The target was a STAS/SEC14 domain-containing protein from Yaniella.

Target sequence: MIDSLQLNDNLITIKVSGTVDRDDWQQVTDMVNEALEHHERVSVLADLTHLDSFTAGAVYEDTKLGIKNLGSLDHFDKIAVLTEQQWLERGAQVAEKLLPNVDVRVFDTAETQQAHRWVTNAS

Starting nanobody, numbered sequentially along the chain: EVQLVESGGGLVQPGGSLRLSCVGSGRTSRYYARGWYRQAPGQEPEFLARILSSGSTEYADSVKGRFTISRDLAKSTVYLQMDYLKPEDTAVYYCNARNKLWKEEAWGQGTQVTVSS

Predicted structure:
């Protein structure tokens, strides 16, 4: 489920817990498309610390279709992912597979401020 | 594949009203922004109104206050209510469905609206 979902300028901040279902996924993609109506590129800060799973079939098929269209990935500037330390390596491997050619970094929950500064392009 | 069909165009007197409909197929009700554009002969297409997949609406300044976009998700249909029509509103009206994230866009075939005395 989505604990919070906010759009500030071109930054989408999302926090999820438990199971992400089809309605959750639609809310996220709706916000990305809304942001793209006003920006050429968007950045994402995703707190997946408490994510357990995705629900079956429909979420997978919608995600697979979106990823298959590699043109859509050029709309992302930076993606920061917060997760538990034990998942840092696995999360980085998944990000490389799902989001090729996107500037993605995975952060420990202790690095939340660092993730925020990086994803907002704090030069 | 996304297919769109407009209807509801026709001849109307100045000051009158029309309601255009755009029926979509495929996934147009869940993940797509839906919009209306018009094109008069010899002119570039003009954006009129859009309803985002979230339900948020946007209008061109030229039609704000006179045109209203709405949708029926169960029927995959988008409507354009046009009030206080003027001769300069005469054009072919097109509906549109797009998802910028997936770089998908589809257009209807158009419906003629003619506003004359």
């Amino acid at each position: 489920m989505i604990d919070s979902l906010q759009l500030n300028d071109n930054l989408i901040t999302i926090k999820v817990s438990g199971t992400v279902d089809r309605d959750d996924w639609q809310q996220v993609t709706d916000m990305v498309n809304e942001a793209l109506e006003h920006h050429e590129r968007v950045s994402v800060l995703a707190d997946l610390t408490h994510l357990d799973s995705f629900t079956a079939g429909a979420v997978y098929e919608d995600t697979k279709l979106g990823i298959k269209n590699l043109g859509s990935l050029d709309h992302f500037d930076k993606i920061a992912v917060l997760t538990e330390q034990q998942w840092l390596e696995r999360g980085a491997q998944v990000a490389e597979k799902l989001l090729p050619n996107v500037d993605v970094r995975v952060f420990d929950t202790a690095e939340t401020q660092q993730a925020h500064r990086w994803v907002t392009n704090a030069s | 594949e996304v297919q769109l069909v407009e209807s509801g165009g026709g001849l109307v007197q100045p000051g009158g009203s029309l309601r255009l409909s755009c029926v979509g197929s495929g996934r147009t009700s869940r993940y797509y922004a839906r919009g209306w554009y018009r094109q008069a002969p010899g002119q570039e297409p003009e954006f009129l109104a859009r309803i985002l997949s979230s339900g948020s609406t946007e209008y061109a300044d030229s039609v704000k206050g006179r045109f209203t976009i709405s949708r029926d998700l169960a029927k995959s249909t988008v409507y354009l209510q046009m009030d206080y029509l003027k001769p300069e509103d005469t054009a072919v009206y097109y509906c549109n469905a797009r998802n910028k994230l997936w770089k998908e866009e589809a257009w209807g075939q158009g419906t003629q609206v003619t506003v004359s005395s």

All structures and shifts in binding described here were predicted by computation, and none was measured.

The first variant changed the binder's tryptophan 102 to glutamine and was predicted to bind worse. In the starting design, this CDR3 residue lay against the target's Gly66, and its backbone formed a hydrogen bond to Asn69. With glutamine, the complex could not be modelled reliably. Glycine leaves room on a helix surface for a broad ring, which a smaller, polar side chain would probably fill poorly. The starting design remained the template, the design on which the next change was made.

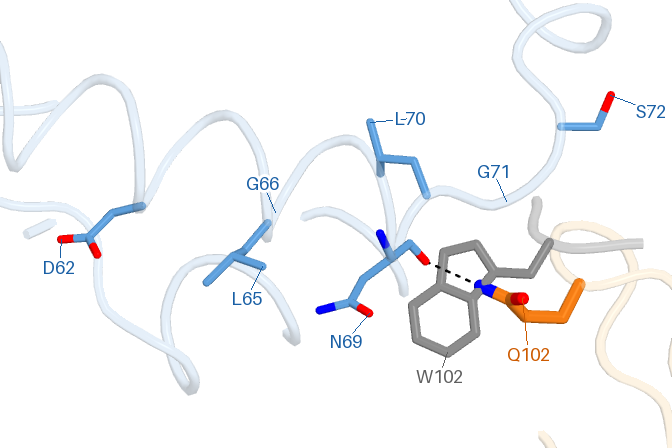
Tryptophan 102 to glutamine near the target's Leu65, Gly66 and Asn69, with the old side chain in gray, the new one in orange and target residues in blue. Each close-up shows one of several predicted models, with close polar atoms joined by dashes; the discussion ignores those that don't recur across predictions.

Changing lysine 100 to leucine, also in CDR3, was expected to enhance affinity. Both residues rested against the target's Leu36 and Glu37 and made backbone hydrogen bonds to Asn33 and His75. Leucine gave up a hydrogen bond to the backbone of Leu36, which suggested that nonpolar packing mattered more here than a charged tip. Elsewhere, the binder's Tyr32 settled against the target, while its Arg30 lost contacts with the target's Arg22, Asp23 and Gln26. This variant became the template.

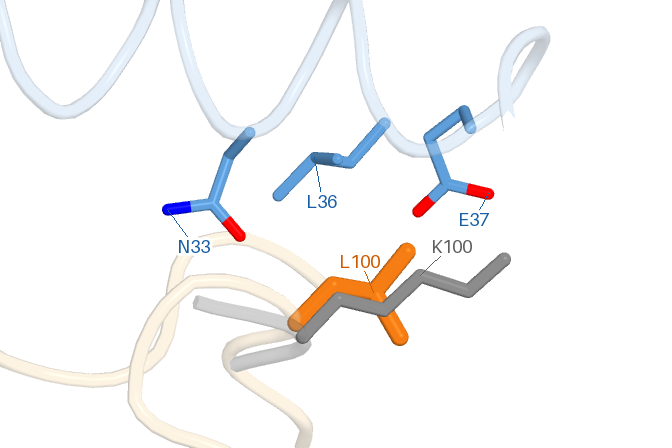
Lysine 100 to leucine, beside the target's Asn33, Leu36 and Glu37.

In CDR2, serine 53 to proline was predicted to be strongly deleterious. The serine had formed a hydrogen bond with the target's Asp30, and the variant had no dependable binding geometry. Proline removes the hydroxyl and restricts the backbone, but there were no new contacts to show why that was so costly in this template. The change was not kept.

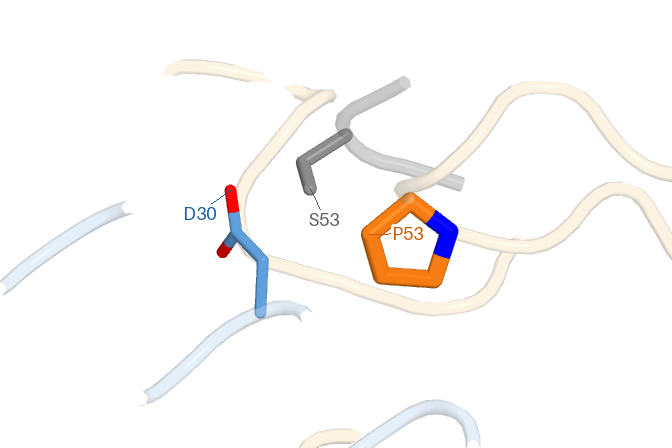
Serine 53 to proline, next to the target's Asp30.

Tyrosine 32 to serine, in CDR1, was predicted to be neutral. The ring had covered the target's Asp30, Asn33 and Glu34, whereas serine reached only Asn33. The binder's Ser53 also lost its hydrogen bond, but its Leu52 and Ser54 picked up contacts with the target's Glu34, perhaps offsetting the losses. The template kept tyrosine.

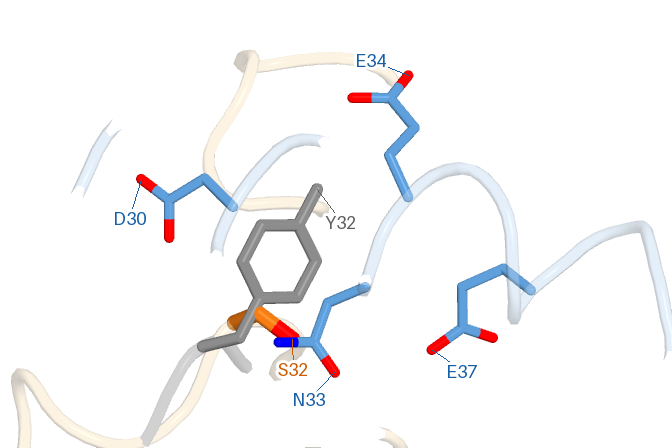
Tyrosine 32 to serine, with the target's Asp30, Asn33, Glu34 and Glu37.

A variant changing arginine 30 to lysine was expected to leave affinity about the same. In the template, this CDR1 arginine leaned on the target's Leu65, while the lysine lay against Gln26 and hydrogen-bonded to it. The binder's Tyr32 lost its packing as its Tyr31, Arg50 and Leu52 gained some. This looked like an even trade, and arginine stayed.

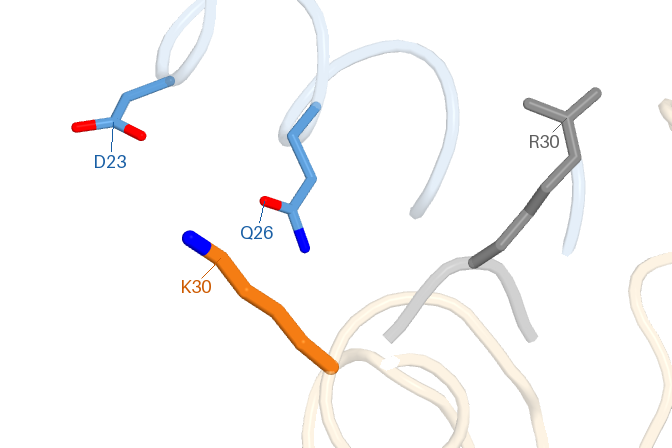
Arginine 30 to lysine near the target's Asp23 and Gln26, with the old binder overlaid on the new pose.

Changing leucine 100 to glutamate was expected to reduce affinity sharply. Leucine had packed against the target's Leu36 and Glu37, and no convincing complex emerged for its replacement. A carboxylate in the same place would face both a hydrophobic side chain and another negative charge, a plausible reason for the loss.

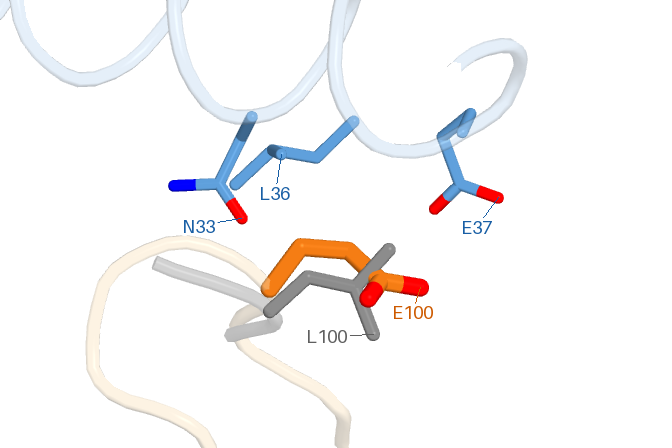
Leucine 100 to glutamate, overlaid on the template's pose beside the target's Asn33, Leu36 and Glu37.

With leucine 100 to serine, the nanobody was predicted to bind far worse. Again its placement on the target was uncertain. Serine is uncharged, so repulsion could not account for both results at this position. Leucine and the original lysine each offered a substantial hydrocarbon surface to the target's Leu36 and Glu37, and serine was probably too short to do so. Leu100 stayed in the template.

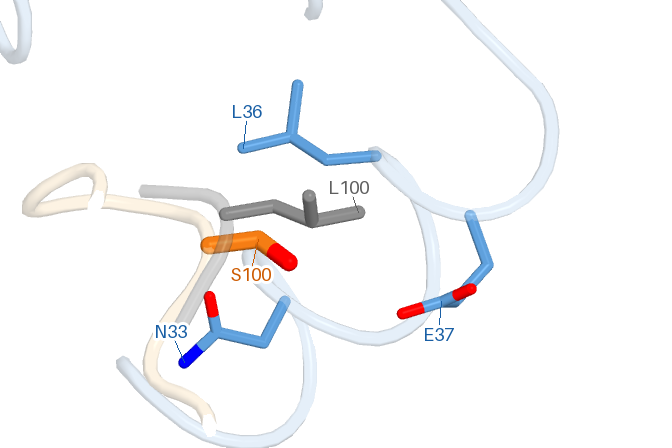
Leucine 100 to serine, with the target's Asn33, Leu36 and Glu37.

The next variant combined tyrosine 32 to lysine, alanine 33 to serine, serine 53 to proline and serine 56 to arginine, and was predicted to bind far better. In CDR1, Lys32 replaced the ring's broad packing with a close contact and salt bridge to the target's Asp30, while Ser33 hydrogen-bonded to Glu37, which alanine had only grazed. In CDR2, Pro53 exchanged a hydrogen bond to the target's Asp30 for packing against Asp30 and Glu34. Arg56 just reached Glu34 from a position that had made no lasting contact, and the binder's Leu52 and Ser54 also engaged that glutamate.

Added positive charge and hydrogen bonds plausibly suited this acidic helix, though no single change could be credited. The same proline had been strongly deleterious in the predictions when introduced alone, so its effect apparently depended on its neighbours. All four changes entered the template.

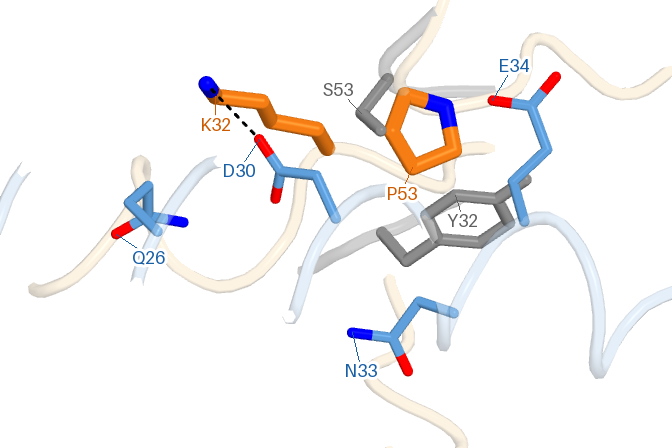
Tyrosine 32 to lysine and serine 53 to proline near the target's Asp30, Asn33 and Glu34, with the old binder overlaid on the new pose.

Back in CDR3, leucine 101 to isoleucine made little difference to predicted binding. Both isomers touched the target's Thr29 and Val32 and made backbone hydrogen bonds to Asn33 and His75. Isoleucine traded packing on Phe76 for Asn33 and Leu70, while the binder's Asn99 lost its hydrogen bond and its Trp102 left the target's Gly66. The site seemed to accept either hydrophobic shape, and leucine was retained.

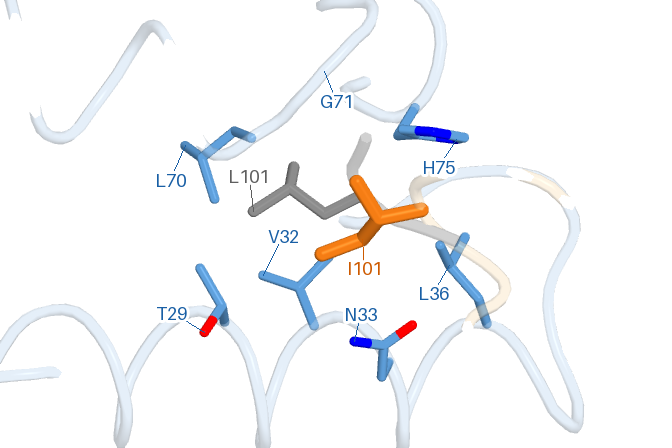
Leucine 101 to isoleucine, among the target's Thr29, Val32, Asn33, Leu70 and His75.

Serine 29 to leucine, lysine 32 to serine, proline 53 to glycine and asparagine 99 to aspartate were together predicted to be deleterious. Position 29 lost its backbone hydrogen bond to the target's Gln26, and position 32 its salt bridge to Asp30. Glycine only brushed Asp30, and the binder's neighbouring Ser54 lost its backbone bond to the target's Glu34. Aspartate preserved the hydrogen bond to the target's Asn33. Thinner contact through CDR1 and CDR2 was a likely cause, but the changes could not be separated, and none was kept.

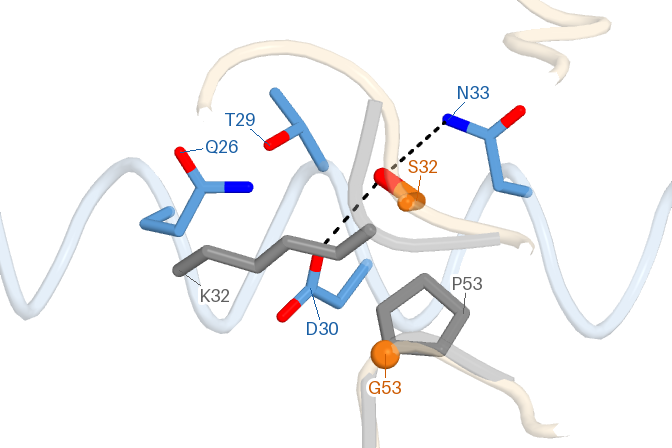
Lysine 32 to serine and proline 53 to glycine near the target's Gln26, Thr29, Asp30 and Asn33, with the old binder overlaid on the new pose.

Another combination, serine 29 to aspartate, lysine 32 to histidine, proline 53 to serine and arginine 56 to asparagine, was expected to reduce affinity greatly. His32 formed hydrogen bonds to the target's Asn33 and Glu37, and Asn56 to its Glu34. However, the binder's Asp29 made no stable contact, the salt bridge at position 32 disappeared, Ser53 scarcely met the target and Ser54 lost its backbone bond. Removing two positive charges and adding a negative one opposite an acidic surface may have outweighed the new bonds. The template was unchanged.

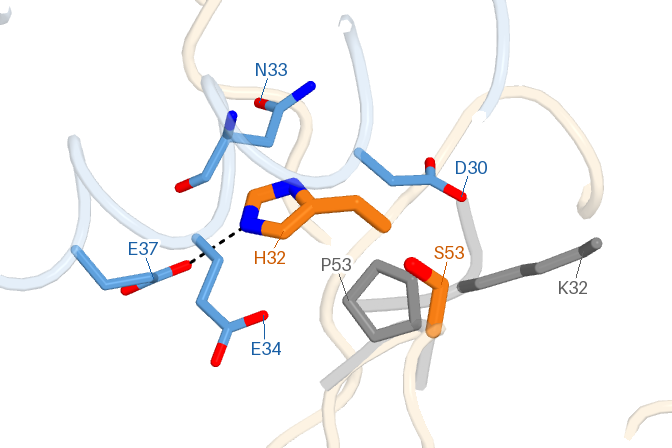
Lysine 32 to histidine and proline 53 to serine near the target's Asp30, Asn33, Glu34 and Glu37, with the old binder overlaid on the new pose.

Leucine 101 to arginine was predicted to be highly deleterious. Leucine had nestled against the target's Thr29, Val32 and Phe76, whereas the arginine variant could not be placed with confidence. Given that isoleucine had been tolerated, this largely nonpolar patch probably could not house a long, charged side chain, however acidic the surface nearby.

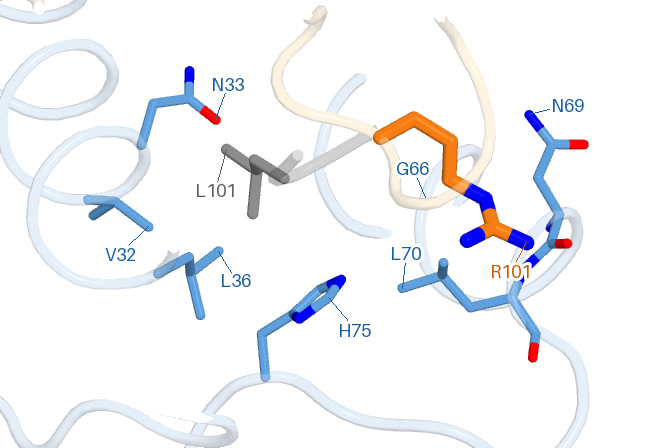
Leucine 101 to arginine, overlaid on the template's pose among the target's Val32, Leu36, Leu70 and His75.

The variant changing proline 53 to leucine was predicted to bind much worse. Proline had contacted the target's Asp30 and Glu34, but leucine held only Asp30. Backbone hydrogen bonds from the binder's Ser54 to the target's Glu34 and from its Ser29 to the target's Gln26 also disappeared. Hydrophobicity alone seemed insufficient, and proline's compact ring may have helped shape the loop in this template.

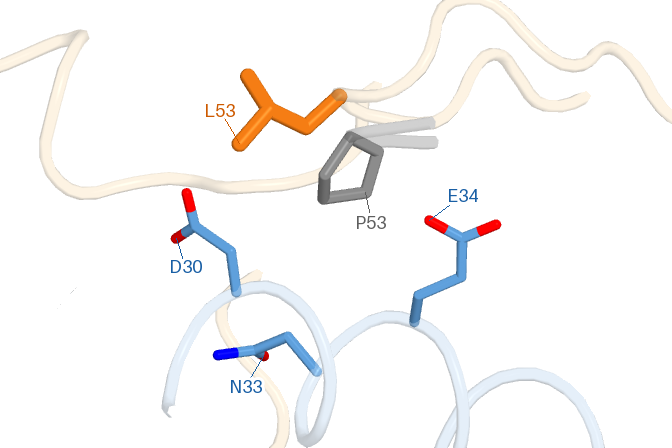
Proline 53 to leucine, beside the target's Asp30, Asn33 and Glu34.

A large reduction in affinity was expected from proline 53 to histidine. Histidine lay against the target's Asp30 and hydrogen-bonded to it, but gave up Glu34. Farther away, the binder's Ser29 lost its backbone bond, and its Leu101 and Trp102 exchanged the target's Phe76 and Gly66 for other partners. Accommodating the larger ring may have shifted the nanobody's fit.

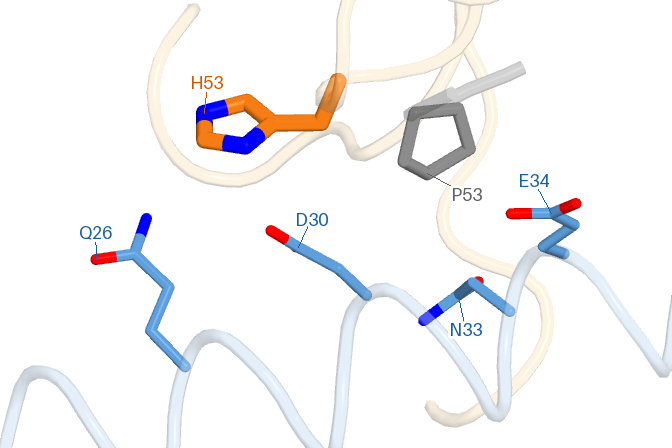
Proline 53 to histidine, with the target's Gln26, Asp30, Asn33 and Glu34.

Changing lysine 32 to isoleucine was predicted to be neutral. Lysine had packed against the target's Asp30 and formed a salt bridge with it, while isoleucine made only glancing contact. No new interaction appeared in compensation, so the bridge apparently contributed little, as can happen when water competes for both charges. The template kept lysine.

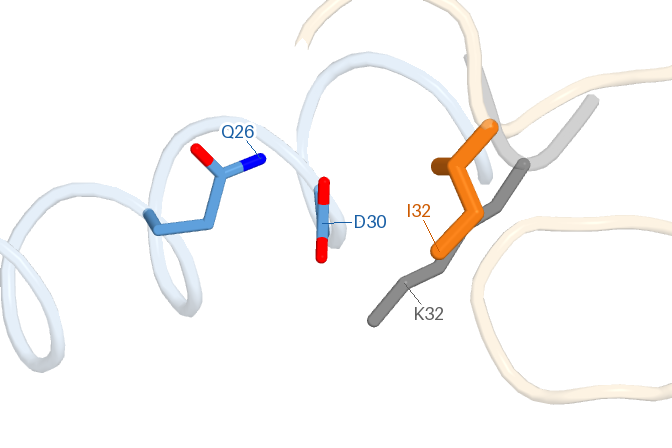
Lysine 32 to isoleucine, near the target's Gln26 and Asp30.

Proline 53 to asparagine was expected to reduce affinity. Asparagine touched and hydrogen-bonded to the target's Asp30 but did not pack against Glu34. The binder's Lys32 gained contacts with the target's Thr29 and Asn33, while its Ser29 and Ser54 lost backbone bonds and its Leu52 left the target's Glu37. The new contacts seemed unable to replace the fit obtained with proline.

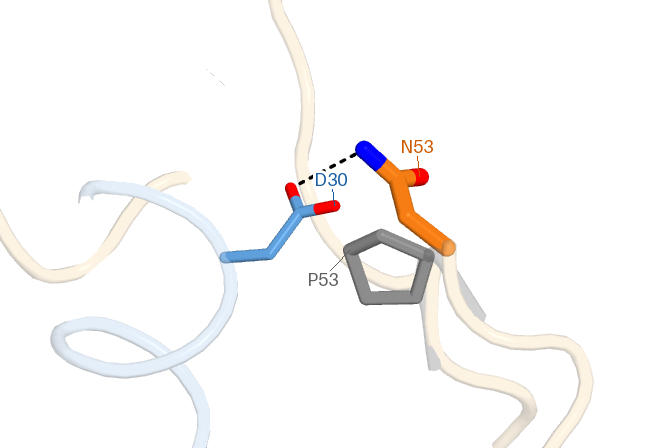
Proline 53 to asparagine beside the target's Asp30, with the old binder overlaid on the new pose.

With proline 53 to tyrosine, the design was predicted to bind worse. The aromatic ring lay on the target's Asp30 and Asn33 instead of Asp30 and Glu34, and the binder's Leu101 added a contact with the target's Leu70. Lost packing on Glu34 was common to every replacement of this proline, although the contacts did not explain why some cost more than others. Proline stayed.

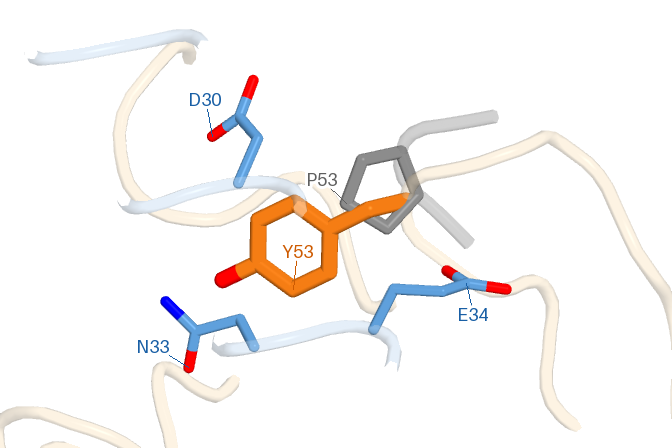
Proline 53 to tyrosine, with the target's Asp30, Asn33 and Glu34.

In CDR1, serine 29 to arginine was predicted to be beneficial. Arginine preserved the backbone hydrogen bond to the target's Gln26 and added a salt bridge to Asp23. Its length and positive charge probably let it reach an acidic partner without disturbing the rest of the interface, something neither leucine nor aspartate had done in the combined variants. This variant became the template.

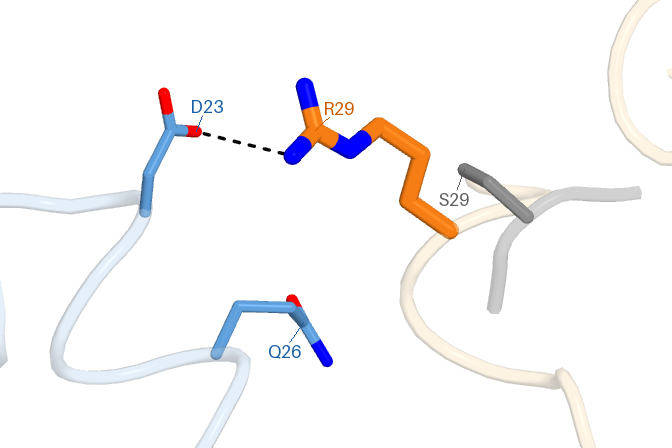
Serine 29 to arginine, near the target's Asp23 and Gln26.

That design was the best overall, with a confidently modelled interface, and it was predicted to bind far better than the starting nanobody. It carried six changes: serine 29 to arginine, tyrosine 32 to lysine, alanine 33 to serine, serine 53 to proline, serine 56 to arginine and lysine 100 to leucine.

Final sequence: EVQLVESGGGLVQPGGSLRLSCVGSGRTRRYKSRGWYRQAPGQEPEFLARILPSGRTEYADSVKGRFTISRDLAKSTVYLQMDYLKPEDTAVYYCNARNLLWKEEAWGQGTQVTVSS

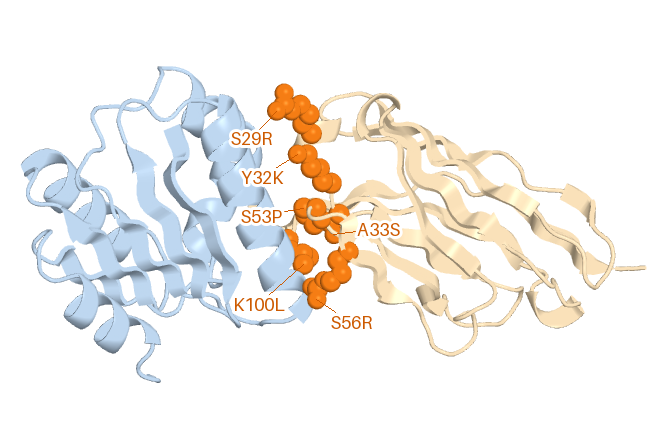
The whole final complex, with the target in pale blue, the binder in pale orange and the side chains that differ from the start as orange spheres.

The predictions favored a binder with a hydrophobic stretch in CDR3. That meant leucine at position 100 against the target's Leu36 and Glu37, leucine or isoleucine at 101 against Thr29 and Val32, and tryptophan at 102 over Gly66, with backbone hydrogen bonds tying the loop to the target's Asn33 and His75. Glutamate or serine at 100, arginine at 101 and glutamine at 102 were all disfavored.

In CDR1 and CDR2, the predictions favored positive charges and hydrogen bond donors facing the target's acidic helix. Arginine at 29, paired with the target's Asp23, had the clearest support. Serine at 33 bonded to the target's Glu37, and arginine at 56 ended up forming a salt bridge with Glu34, but neither was tested alone. Position 32 was permissive, and position 30 accepted lysine as well as arginine. Position 53 was best filled by proline packed against the target's Asp30 and Glu34, though that preference appeared only alongside the changes at 32, 33 and 56. In that setting, the predictions argued against replacing the proline, even with a residue that offered a new hydrogen bond.